A tyrosine lies among the helices of Cmr5, a bacterial protein associated with the CRISPR type III-B module, and the antibody Fv studied here sets its heavy-chain CDR3 against that ring. All structures and outcomes described are computed predictions, and none comes from an experiment.

The target sequence is MSLTTRNKLEQGRAAMAYRYAEEGARLSKKKEYKSYVKKMPMMIKVNGLGAAVAFAFSKGAKNGEPSKDTPWGLIYHQLAEWVSTEKQLVSLGQKSFANALTELDSAQYRAVTNEVLALLNWMRRFSEGLIEGESEDI

The starting Fv is VH: QVQLVQSGAEVKKPGSSVKVSCKAFGGSFNNLIFSWVRQAPGQGLEWMGRIIAYNGHTNYAQKFQGRVTLIADKSTNTAYMELSSLRSEDTAVYYCAGLIFEEEGILTTIWGQGTMVTVSS VL: DIQMTQSPSSLSASVGDRVTITCRASQGISKLLAWYQQKPEKAPKSLIYAASNLQSGVPSRFSGSGSGTDFTLTISSLQPEDFATYYCQQSFSKPSTFGGGTKVEIK

The predicted pose of the binder on its target:
């Protein structure tokens, strides 16, 4: 496999991550969005993808559902869209994204984890460029 | 190293349609976001819409909603802009512009050479 | 729609002068602003993305600053090849919109 083939396997990831970072930059709490995109890779590496996504679900919820108007809720929805709709690595059906992750086998779970980490790396880079300042929020 | 080459000038009658092509060379087509921008003679730049080559998702300026169609053809590495129900005020140079994402996270915008579309009876 | 107001609409300056062009958005657009240079009968050329990031191959005499509503393009030492019209563009809200342009003429 050539380096050109490997670069092409990242097809669409950078463009969609840029789109996601633009959406984050439009939030009133854009500084929090930037901070959370930077923190989430470590949360995934330490606690696992499922725990990190459940945390985003909980912190981003309005009326019991993740809201695109909140930083964590937006990130939750962006990750769900990427891995289910765009990459088709996860089938949601009637399940929430958080719930669908609990049904993956080990190989699927690792593939989704690696893809989410790759996407978040691009989202972090673009959020740094598009969003001024830092948040102290936890 | 990525280059965008547009189709040649066109003369059209009112009420007809035009389809301008924008072929990408030297890069990954799926990593491009194409914007279409026009410039009437002596005027400034006007954004028409954009398309994400990877998934075909489009956003159109409301002014052109219903008349413009953007297409990304992965098999030929070509983006298209089709504008229907042409009027004399659609006379302009039409540009495609590609947003490219480099390995280091650097953003690069490249422009096609422009396509003159003249609408006259 | 977000209106982008550029000023001045035109200016004349001498080679070596510092030139400043401003762009004001009708509402906050964070850093989602780009600057372009266009010479007569040529396609635009991208100069700055995300308010302050210089495009590859653009001379270091060009710089951008600003966030929110007020943005500035600066040419630190004007060169003969900098004759052009300069445009800002916001990508914060659909439709994306351009400023009216600033024509830079050399005295």
């Amino acid at each position: 496999m050539s380096l050109t083939t490997r670069n092409k396997l990242e097809q669409g990831r950078a463009a969609m991550a840029y789109r996601y970072a633009e959406e984050g930059a439009r939030l009133s709490k854009k500084k929090e969005y930037k901070s959370y995109v930077k923190k989430m890779p470590m949360m995934i590496k330490v606690n696992g993808l499922g725990a990190a996504v459940a945390f985003a679900f909980s912190k981003g919820a309005k009326n019991g559902e993740p809201s695109k108007d909140t930083p964590w809720g937006l990130i939750y929805h962006q990750l769900a869209e990427w891995v289910s709709t765009e990459k088709q690595l996860v089938s949601l059906g009637q399940k929430s994204f958080a719930n669908a992750l609990t049904e993956l086998d080990s190989a699927q779970y690792r593939a989704v984890t690696n893809e989410v980490l790759a996407l978040l790396n691009w989202m972090r880079r673009f959020s740094e460029g598009l969003i001024e300042g830092e948040s102290e929020d936890i | 190293q990525v280059q965008l080459v547009q189709s040649g000038a066109e003369v059209k009658k009112p009420g007809s349609s035009v389809k301008v092509s924008c072929k990408a060379f030297g890069g990954s087509f799926n990593n491009l976001i194409f914007s279409w921008v026009r410039q009437a003679p002596g005027q400034g730049l006007e954004w028409m819409g954009r398309i994400i080559a990877y998934n075909g998702h489009t956003n159109y300026a409301q002014k052109f909603q219903g008349r413009v169609t953007l297409i990304a053809d992965k098999s030929t590495n070509t983006a298209y802009m089709e504008l229907s129900s042409l009027r004399s005020e659609d006379t302009a140079v039409y540009y495609c512009a590609g947003l490219i994402f480099e390995e280091e996270g650097i953003l690069t915008t490249i422009w096609g050479q422009g396509t003159m579309v003249t609408v006259s009876s | 729609d977000i209106q982008m107001t550029q000023s001045p609409s035109s200016l004349s300056a001498s080679v070596g002068d510092r030139v400043t062009i401003t762009c004001r958005a009708s509402q906050g657009i964070s850093k989602l602003l780009a600057w372009y240079q266009q010479k007569p009968e040529k396609a635009p050329k991208s100069l700055i993305y995300a308010a302050s990031n210089l495009q590859s191959g653009v001379p270091s005499r060009f710089s951008g600053s600003g966030s929110g509503t007020d943005f500035t393009l600066t040419i630190s030492s004007l060169q003969p090849e900098d004759f052009a019209t300069y445009y800002c563009q916001q990508s914060f809200s659909k439709p994306s919109t351009f400023g009216g342009g600033t024509k830079v003429e050399i005295k």

Numbering runs sequentially along each chain and follows no antibody scheme. Binder residues carry the prefix VH or VL, and unprefixed residues belong to the target. At the outset, CDR-H3 covers Tyr18 and Phe126, CDR-H2 reaches Met16, Trp82 and Glu86, and VL lies along Arg26, Leu130 and Glu132. Each trial is compared with the working design, the best found up to that point.

The first trial combines VH F101P + VL S30D + VL S91Y. VH Phe101 rests against Ala14, Ala15, Tyr18 and Phe126, VL Ser30 hydrogen-bonds to Glu132 and the Leu130 backbone, and the VL Ser91 backbone bonds to Arg26. Computed binding goes down sharply. No reliable complex emerges, and although losing the ring or placing an acid near Glu132 could be responsible, the effects cannot be separated.

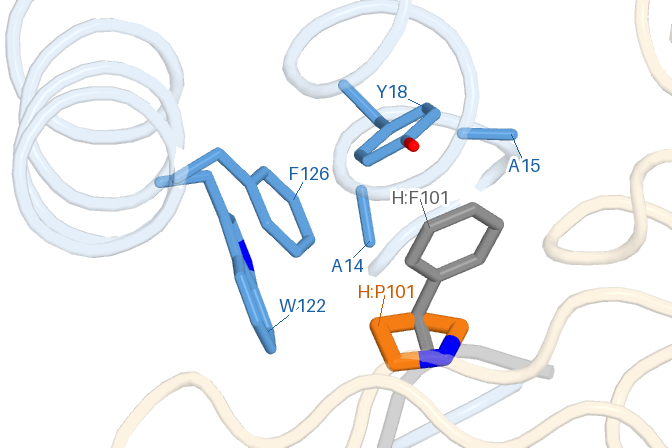
VH F101P beside Ala14, Ala15, Tyr18 and Phe126, with the old side chain gray, the new one orange and target residues blue. Each close-up shows one of several predicted models, with close polar atoms joined by dashes; only those that persist from model to model count as bonds in the text.

VL K31R replaces a CDR-L1 lysine lying against Leu130 and Glu132. It is predicted to improve binding and enters the working design. The arginine keeps that packing and adds hydrogen bonds to the Gly129 and Leu130 backbone, the latter through its own main chain. Its guanidinium group probably suits the exposed carbonyls here.

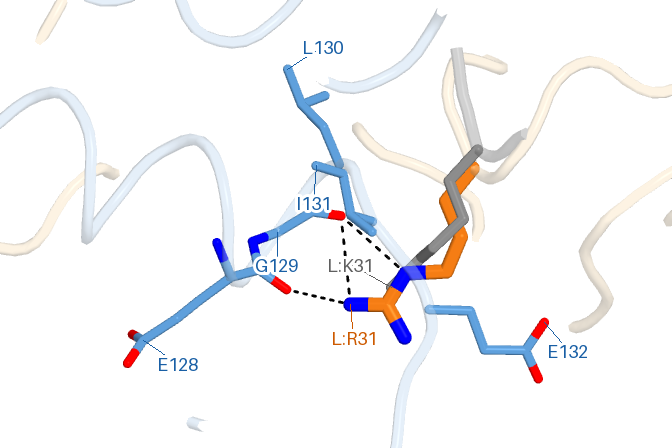
VL K31R with the target stretch from Glu128 to Glu132.

VH L99W alters a CDR-H3 leucine that touches Tyr18. The modelled interface deteriorates severely. The Fv finds no dependable placement, perhaps because an indole is too bulky for this space.

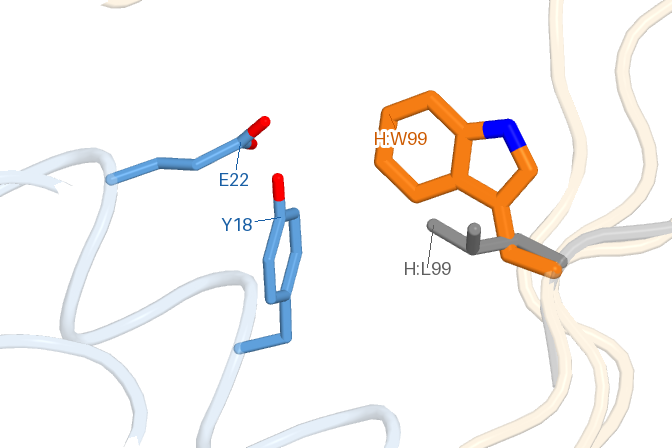
VH L99W near Tyr18 and Glu22.

In the same loop, VH L107I exchanges a leucine contacting Tyr18 and Phe126 for its isomer. The result is superior by the score and is carried forward. Isoleucine touches the same rings, while VL Arg31 loses its bond to Leu130. The contacts do not explain the gain, though the branched shape may fit better.

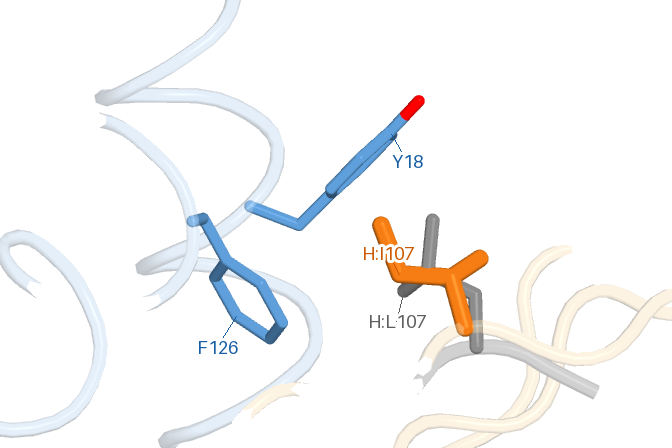
VH L107I against Tyr18 and Phe126.

VH S28N concerns a CDR-H1 serine with no consistent target contact. Computed binding is essentially unchanged, and serine stays. The asparagine only grazes Glu10 and Gln11, and VH Asn31 gains contact with Gly12, apparently too little to matter.

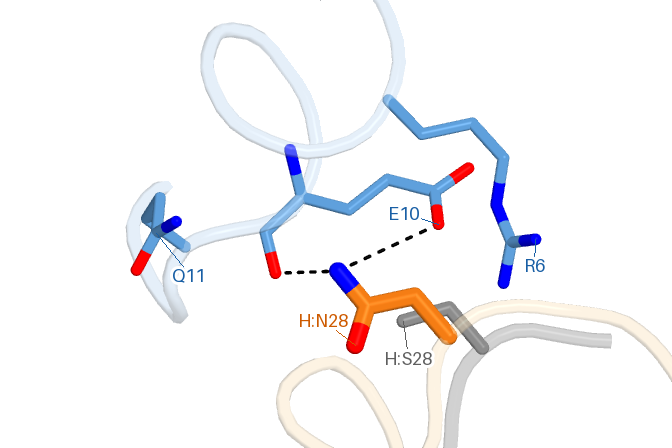
VH S28N near Arg6, Glu10 and Gln11.

VH Y54F removes the hydroxyl from a CDR-H2 tyrosine that lies against Gln11, Gly12, Trp82 and Glu86 and bonds to the Glu86 backbone. The modelled interface holds level, so tyrosine is retained. Phenylalanine forgoes the bond but preserves the packing and also reaches Met16, suggesting that the ring matters more than its hydroxyl.

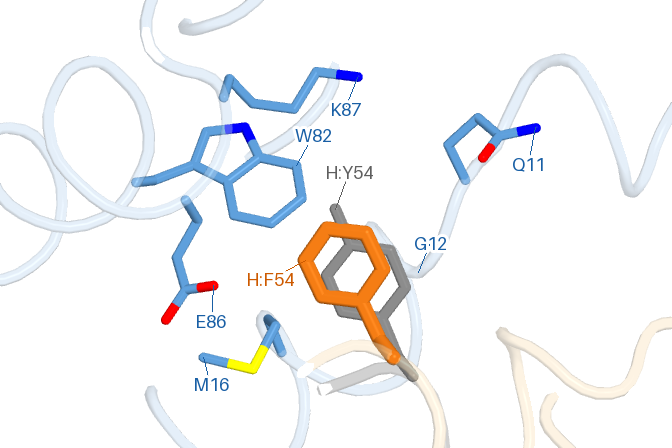
VH Y54F among Gln11, Gly12, Met16, Trp82 and Glu86.

VL L32F enlarges a leucine touching Glu22 and Leu130. It is expected neither to help nor to hurt, and is not adopted. The ring keeps Glu22 and trades Leu130 for Ala25, seemingly an even exchange.

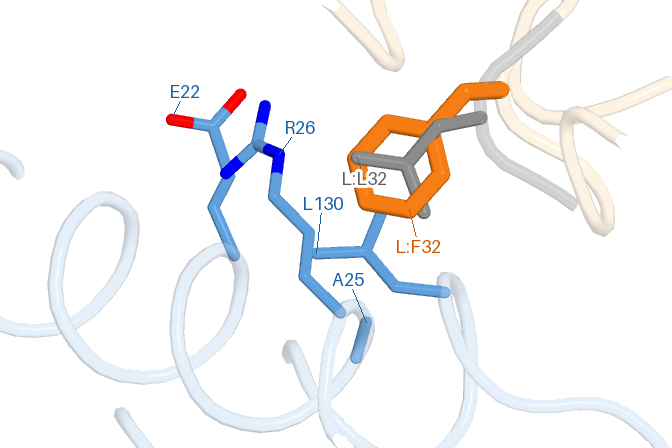
VL L32F with Glu22, Ala25, Arg26 and Leu130.

Next comes VH I33V + VH Y54K + VH I107Q. These positions respectively touch Ala15, the patch around Trp82, and Tyr18 with Phe126. The combination is predicted to impair binding greatly. No credible pose remains. Each substitution reduces nonpolar packing surface, a plausible cause, but none can be blamed individually.

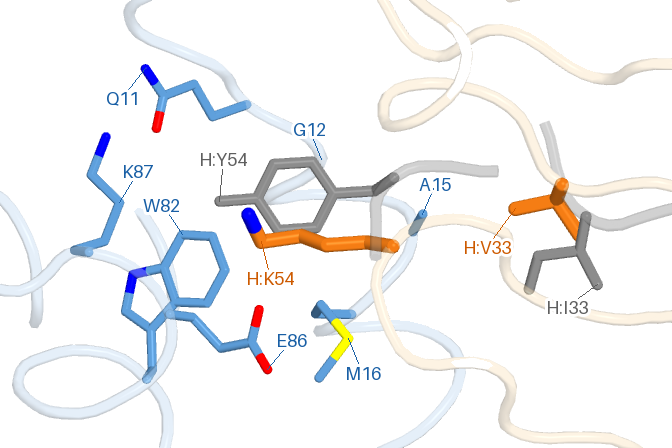
VH Y54K and VH I33V near Ala15, Met16, Trp82 and Glu86.

VH H57Y replaces a CDR-H2 histidine that only brushes Arg19 and Glu86. Computed binding goes up, and tyrosine joins the working design. Its ring packs against Arg19, a pairing that plausibly helps because aromatic faces suit arginine side chains. Elsewhere, VL Ser30 bonds to the Ala25 backbone and VL Arg31 regains its bond to Leu130.

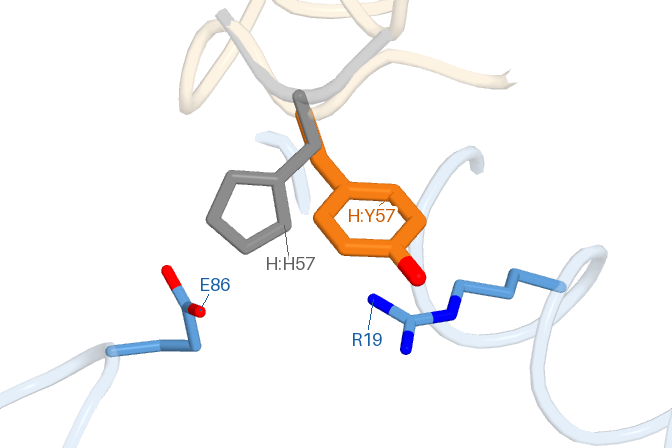
VH H57Y beside Arg19 and Glu86.

In VH N30K + VH R50K + VL R31F, the outgoing asparagine skims Gly12, VH Arg50 forms a salt bridge with Glu22, and VL Arg31 bonds to the Gly129 and Leu130 backbone. The variant is far inferior by the score. VH Lys30 makes little contact and VH Lys50 keeps the bridge. VL Phe31 packs from Gly129 to Glu132 but loses the bond to Gly129, which may account for part of the decline.

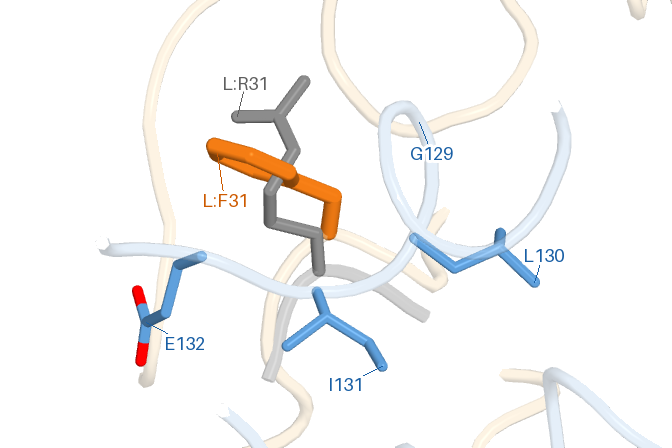
VL R31F along Gly129, Leu130, Ile131 and Glu132.

VH F101G + VH G105R + VL S30Q changes the ring beside Tyr18, a glycine lightly touching Trp122, Arg125 and Phe126, and a serine now bonded to Lys30 and the Ala25 backbone. Together they are expected to hurt considerably. VH Gly101 scarcely reaches the target, VH Arg105 finds no stable partner, and VL Gln30 merely leans on Lys30. The missing ring is one likely cause among several.

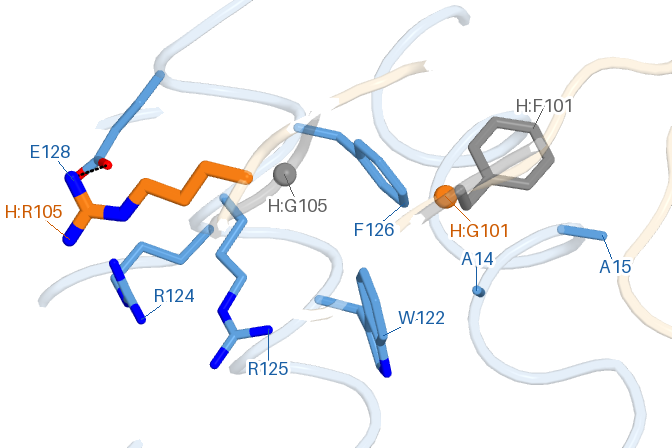
VH F101G and VH G105R near Ala14, Ala15, Trp122, Arg125 and Phe126.

VH F101I changes only the phenylalanine that contacts Ala14, Ala15, Tyr18 and Phe126. Computed binding goes down steeply. Isoleucine touches Ala14, Trp122 and Phe126 but loses Ala15 and Tyr18. Hydrophobicity alone thus seems insufficient, and a need for the ring's broad, flat shape would also fit the proline and glycine variants.

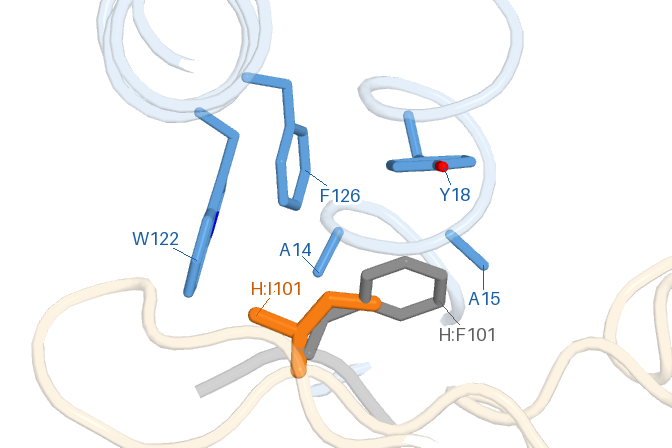
VH F101I among Ala14, Ala15, Tyr18, Trp122 and Phe126.

VH G105L adds a side chain where glycine passes lightly over Trp122, Arg125 and Phe126. The modelled interface deteriorates markedly. Leucine packs against Arg125, so lack of contact is not the explanation. CDR-H3 may need glycine's small size or backbone freedom at this point.

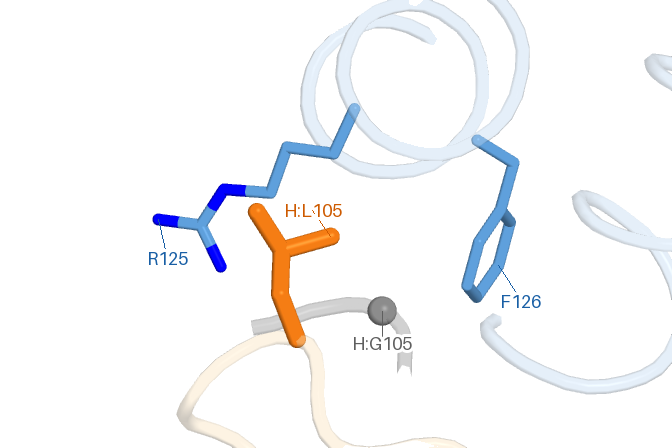
VH G105L beside Arg125 and Phe126.

VH Y54E puts an acid in place of the tyrosine touching Gln11, Gly12, Trp82 and Glu86. It is predicted to impair binding heavily. Glutamate retains only Gly12 and brings its negative charge close to Glu86. Since phenylalanine is tolerated, lost ring packing and repulsion are the likely reasons.

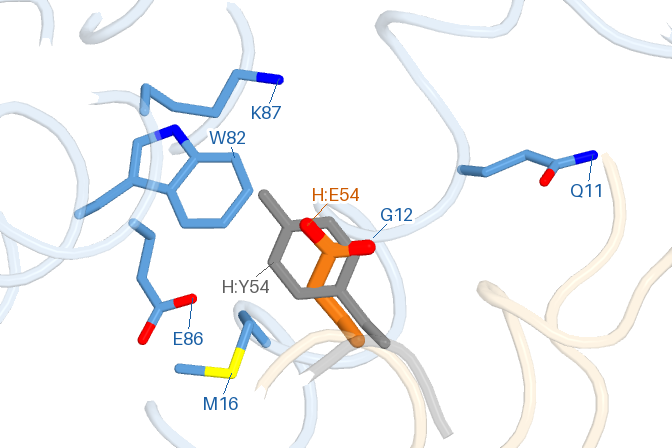
VH Y54E among Gln11, Gly12, Met16, Trp82 and Glu86.

VH S28N + VH L99K + VL F92L alters the serine without steady contacts, the leucine on Tyr18, and a CDR-L3 phenylalanine that packs on Arg26 and bonds to it through the backbone. The modelled interface improves, and all three are kept. VH Asn28 grazes Gln11, VH Lys99 still lies against Tyr18, and VL Leu92 adds Ala25 to the Arg26 contacts. VH Asn31 gains a bond to the Arg13 backbone, and VL Lys94 forms a salt bridge with Glu22, though close to the like charge of Arg26. Because VH S28N alone was neutral, the gain may come from either other substitution or from the combination.

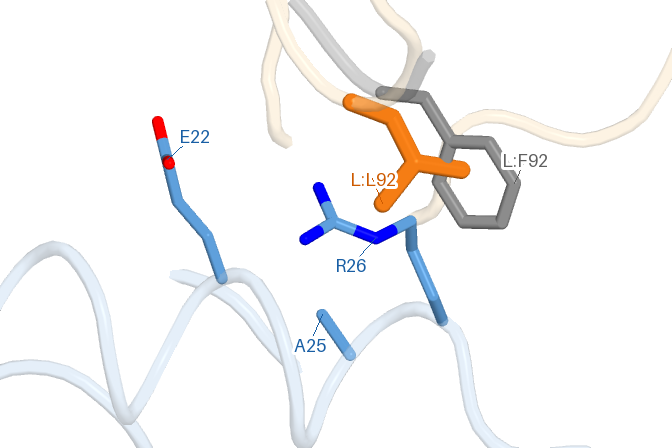
VL F92L with Glu22, Ala25 and Arg26.

VH G105M + VL S30D + VL L92A replaces the glycine near Trp122, Arg125 and Phe126, the serine bonded to Lys30, and the leucine on Ala25 and Arg26. By the score, this design is much inferior. VH Met105 packs on the glycine's neighbours and VL Asp30 bridges to Lys30, but VL Ala92 keeps only its backbone bond and VL Arg31 loses Leu130. The result fits a preference for glycine at VH 105, without isolating it.

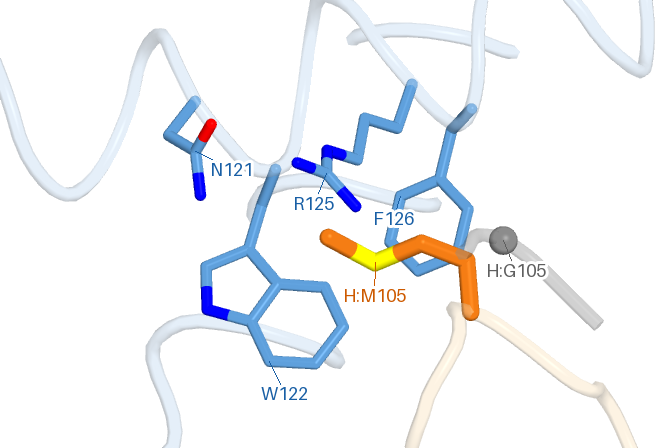
VH G105M near Asn121, Trp122, Arg125 and Phe126.

VH K99L + VH E102Y + VL S30N involves the lysine on Tyr18, a glutamate just reaching Trp122, and the serine bonded to Lys30. Computed binding stays about where it was, and the working design stands. VH Leu99 and VH Tyr102 repeat their predecessors' contacts. VL Asn30 adds bonds to the Ala25 and Glu132 backbone, but VL Arg31 and VL Ser67 lose their packing on Glu132, possibly cancelling any benefit.

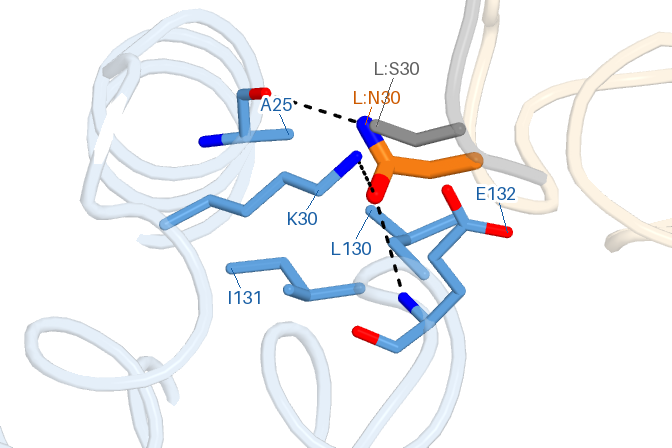
VL S30N with Ala25, Lys30, Leu130, Ile131 and Glu132.

The best design overall carries VH S28N + VH H57Y + VH L99K + VH L107I + VL K31R + VL F92L. It is predicted to bind far better than the starting Fv, with a confidently modelled interface.

Its sequence is VH: QVQLVQSGAEVKKPGSSVKVSCKAFGGNFNNLIFSWVRQAPGQGLEWMGRIIAYNGYTNYAQKFQGRVTLIADKSTNTAYMELSSLRSEDTAVYYCAGKIFEEEGIITTIWGQGTMVTVSS VL: DIQMTQSPSSLSASVGDRVTITCRASQGISRLLAWYQQKPEKAPKSLIYAASNLQSGVPSRFSGSGSGTDFTLTISSLQPEDFATYYCQQSLSKPSTFGGGTKVEIK

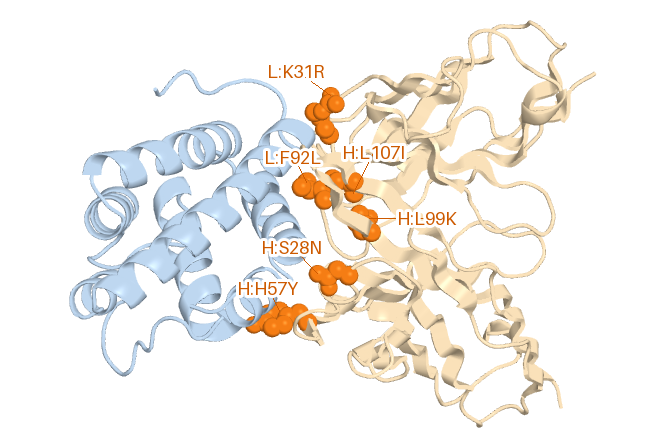
The final complex, with the target pale blue, the binder pale orange and side chains that differ from the start as orange spheres.

The predictions favor an interface built around Tyr18 and Phe126, with phenylalanine at VH 101, isoleucine at VH 107, glycine at VH 105, and a side chain no bulkier than leucine or lysine at VH 99. They favor an aromatic ring at VH 54 against Trp82 and Glu86, tyrosine at VH 57 against Arg19, and arginine at VL 31 to engage the backbone around Gly129. Leucine at VL 92 and salt bridges from VH Arg50 and VL Lys94 to Glu22, and from VH Glu104 to Arg125, accompany the best model, although none was tested alone. The changes to avoid, on this computed evidence, are removing the ring at VH 101 or VH 54, placing an acid beside Glu86, introducing tryptophan at VH 99, and adding a large side chain at VH 105, even one that makes new contacts.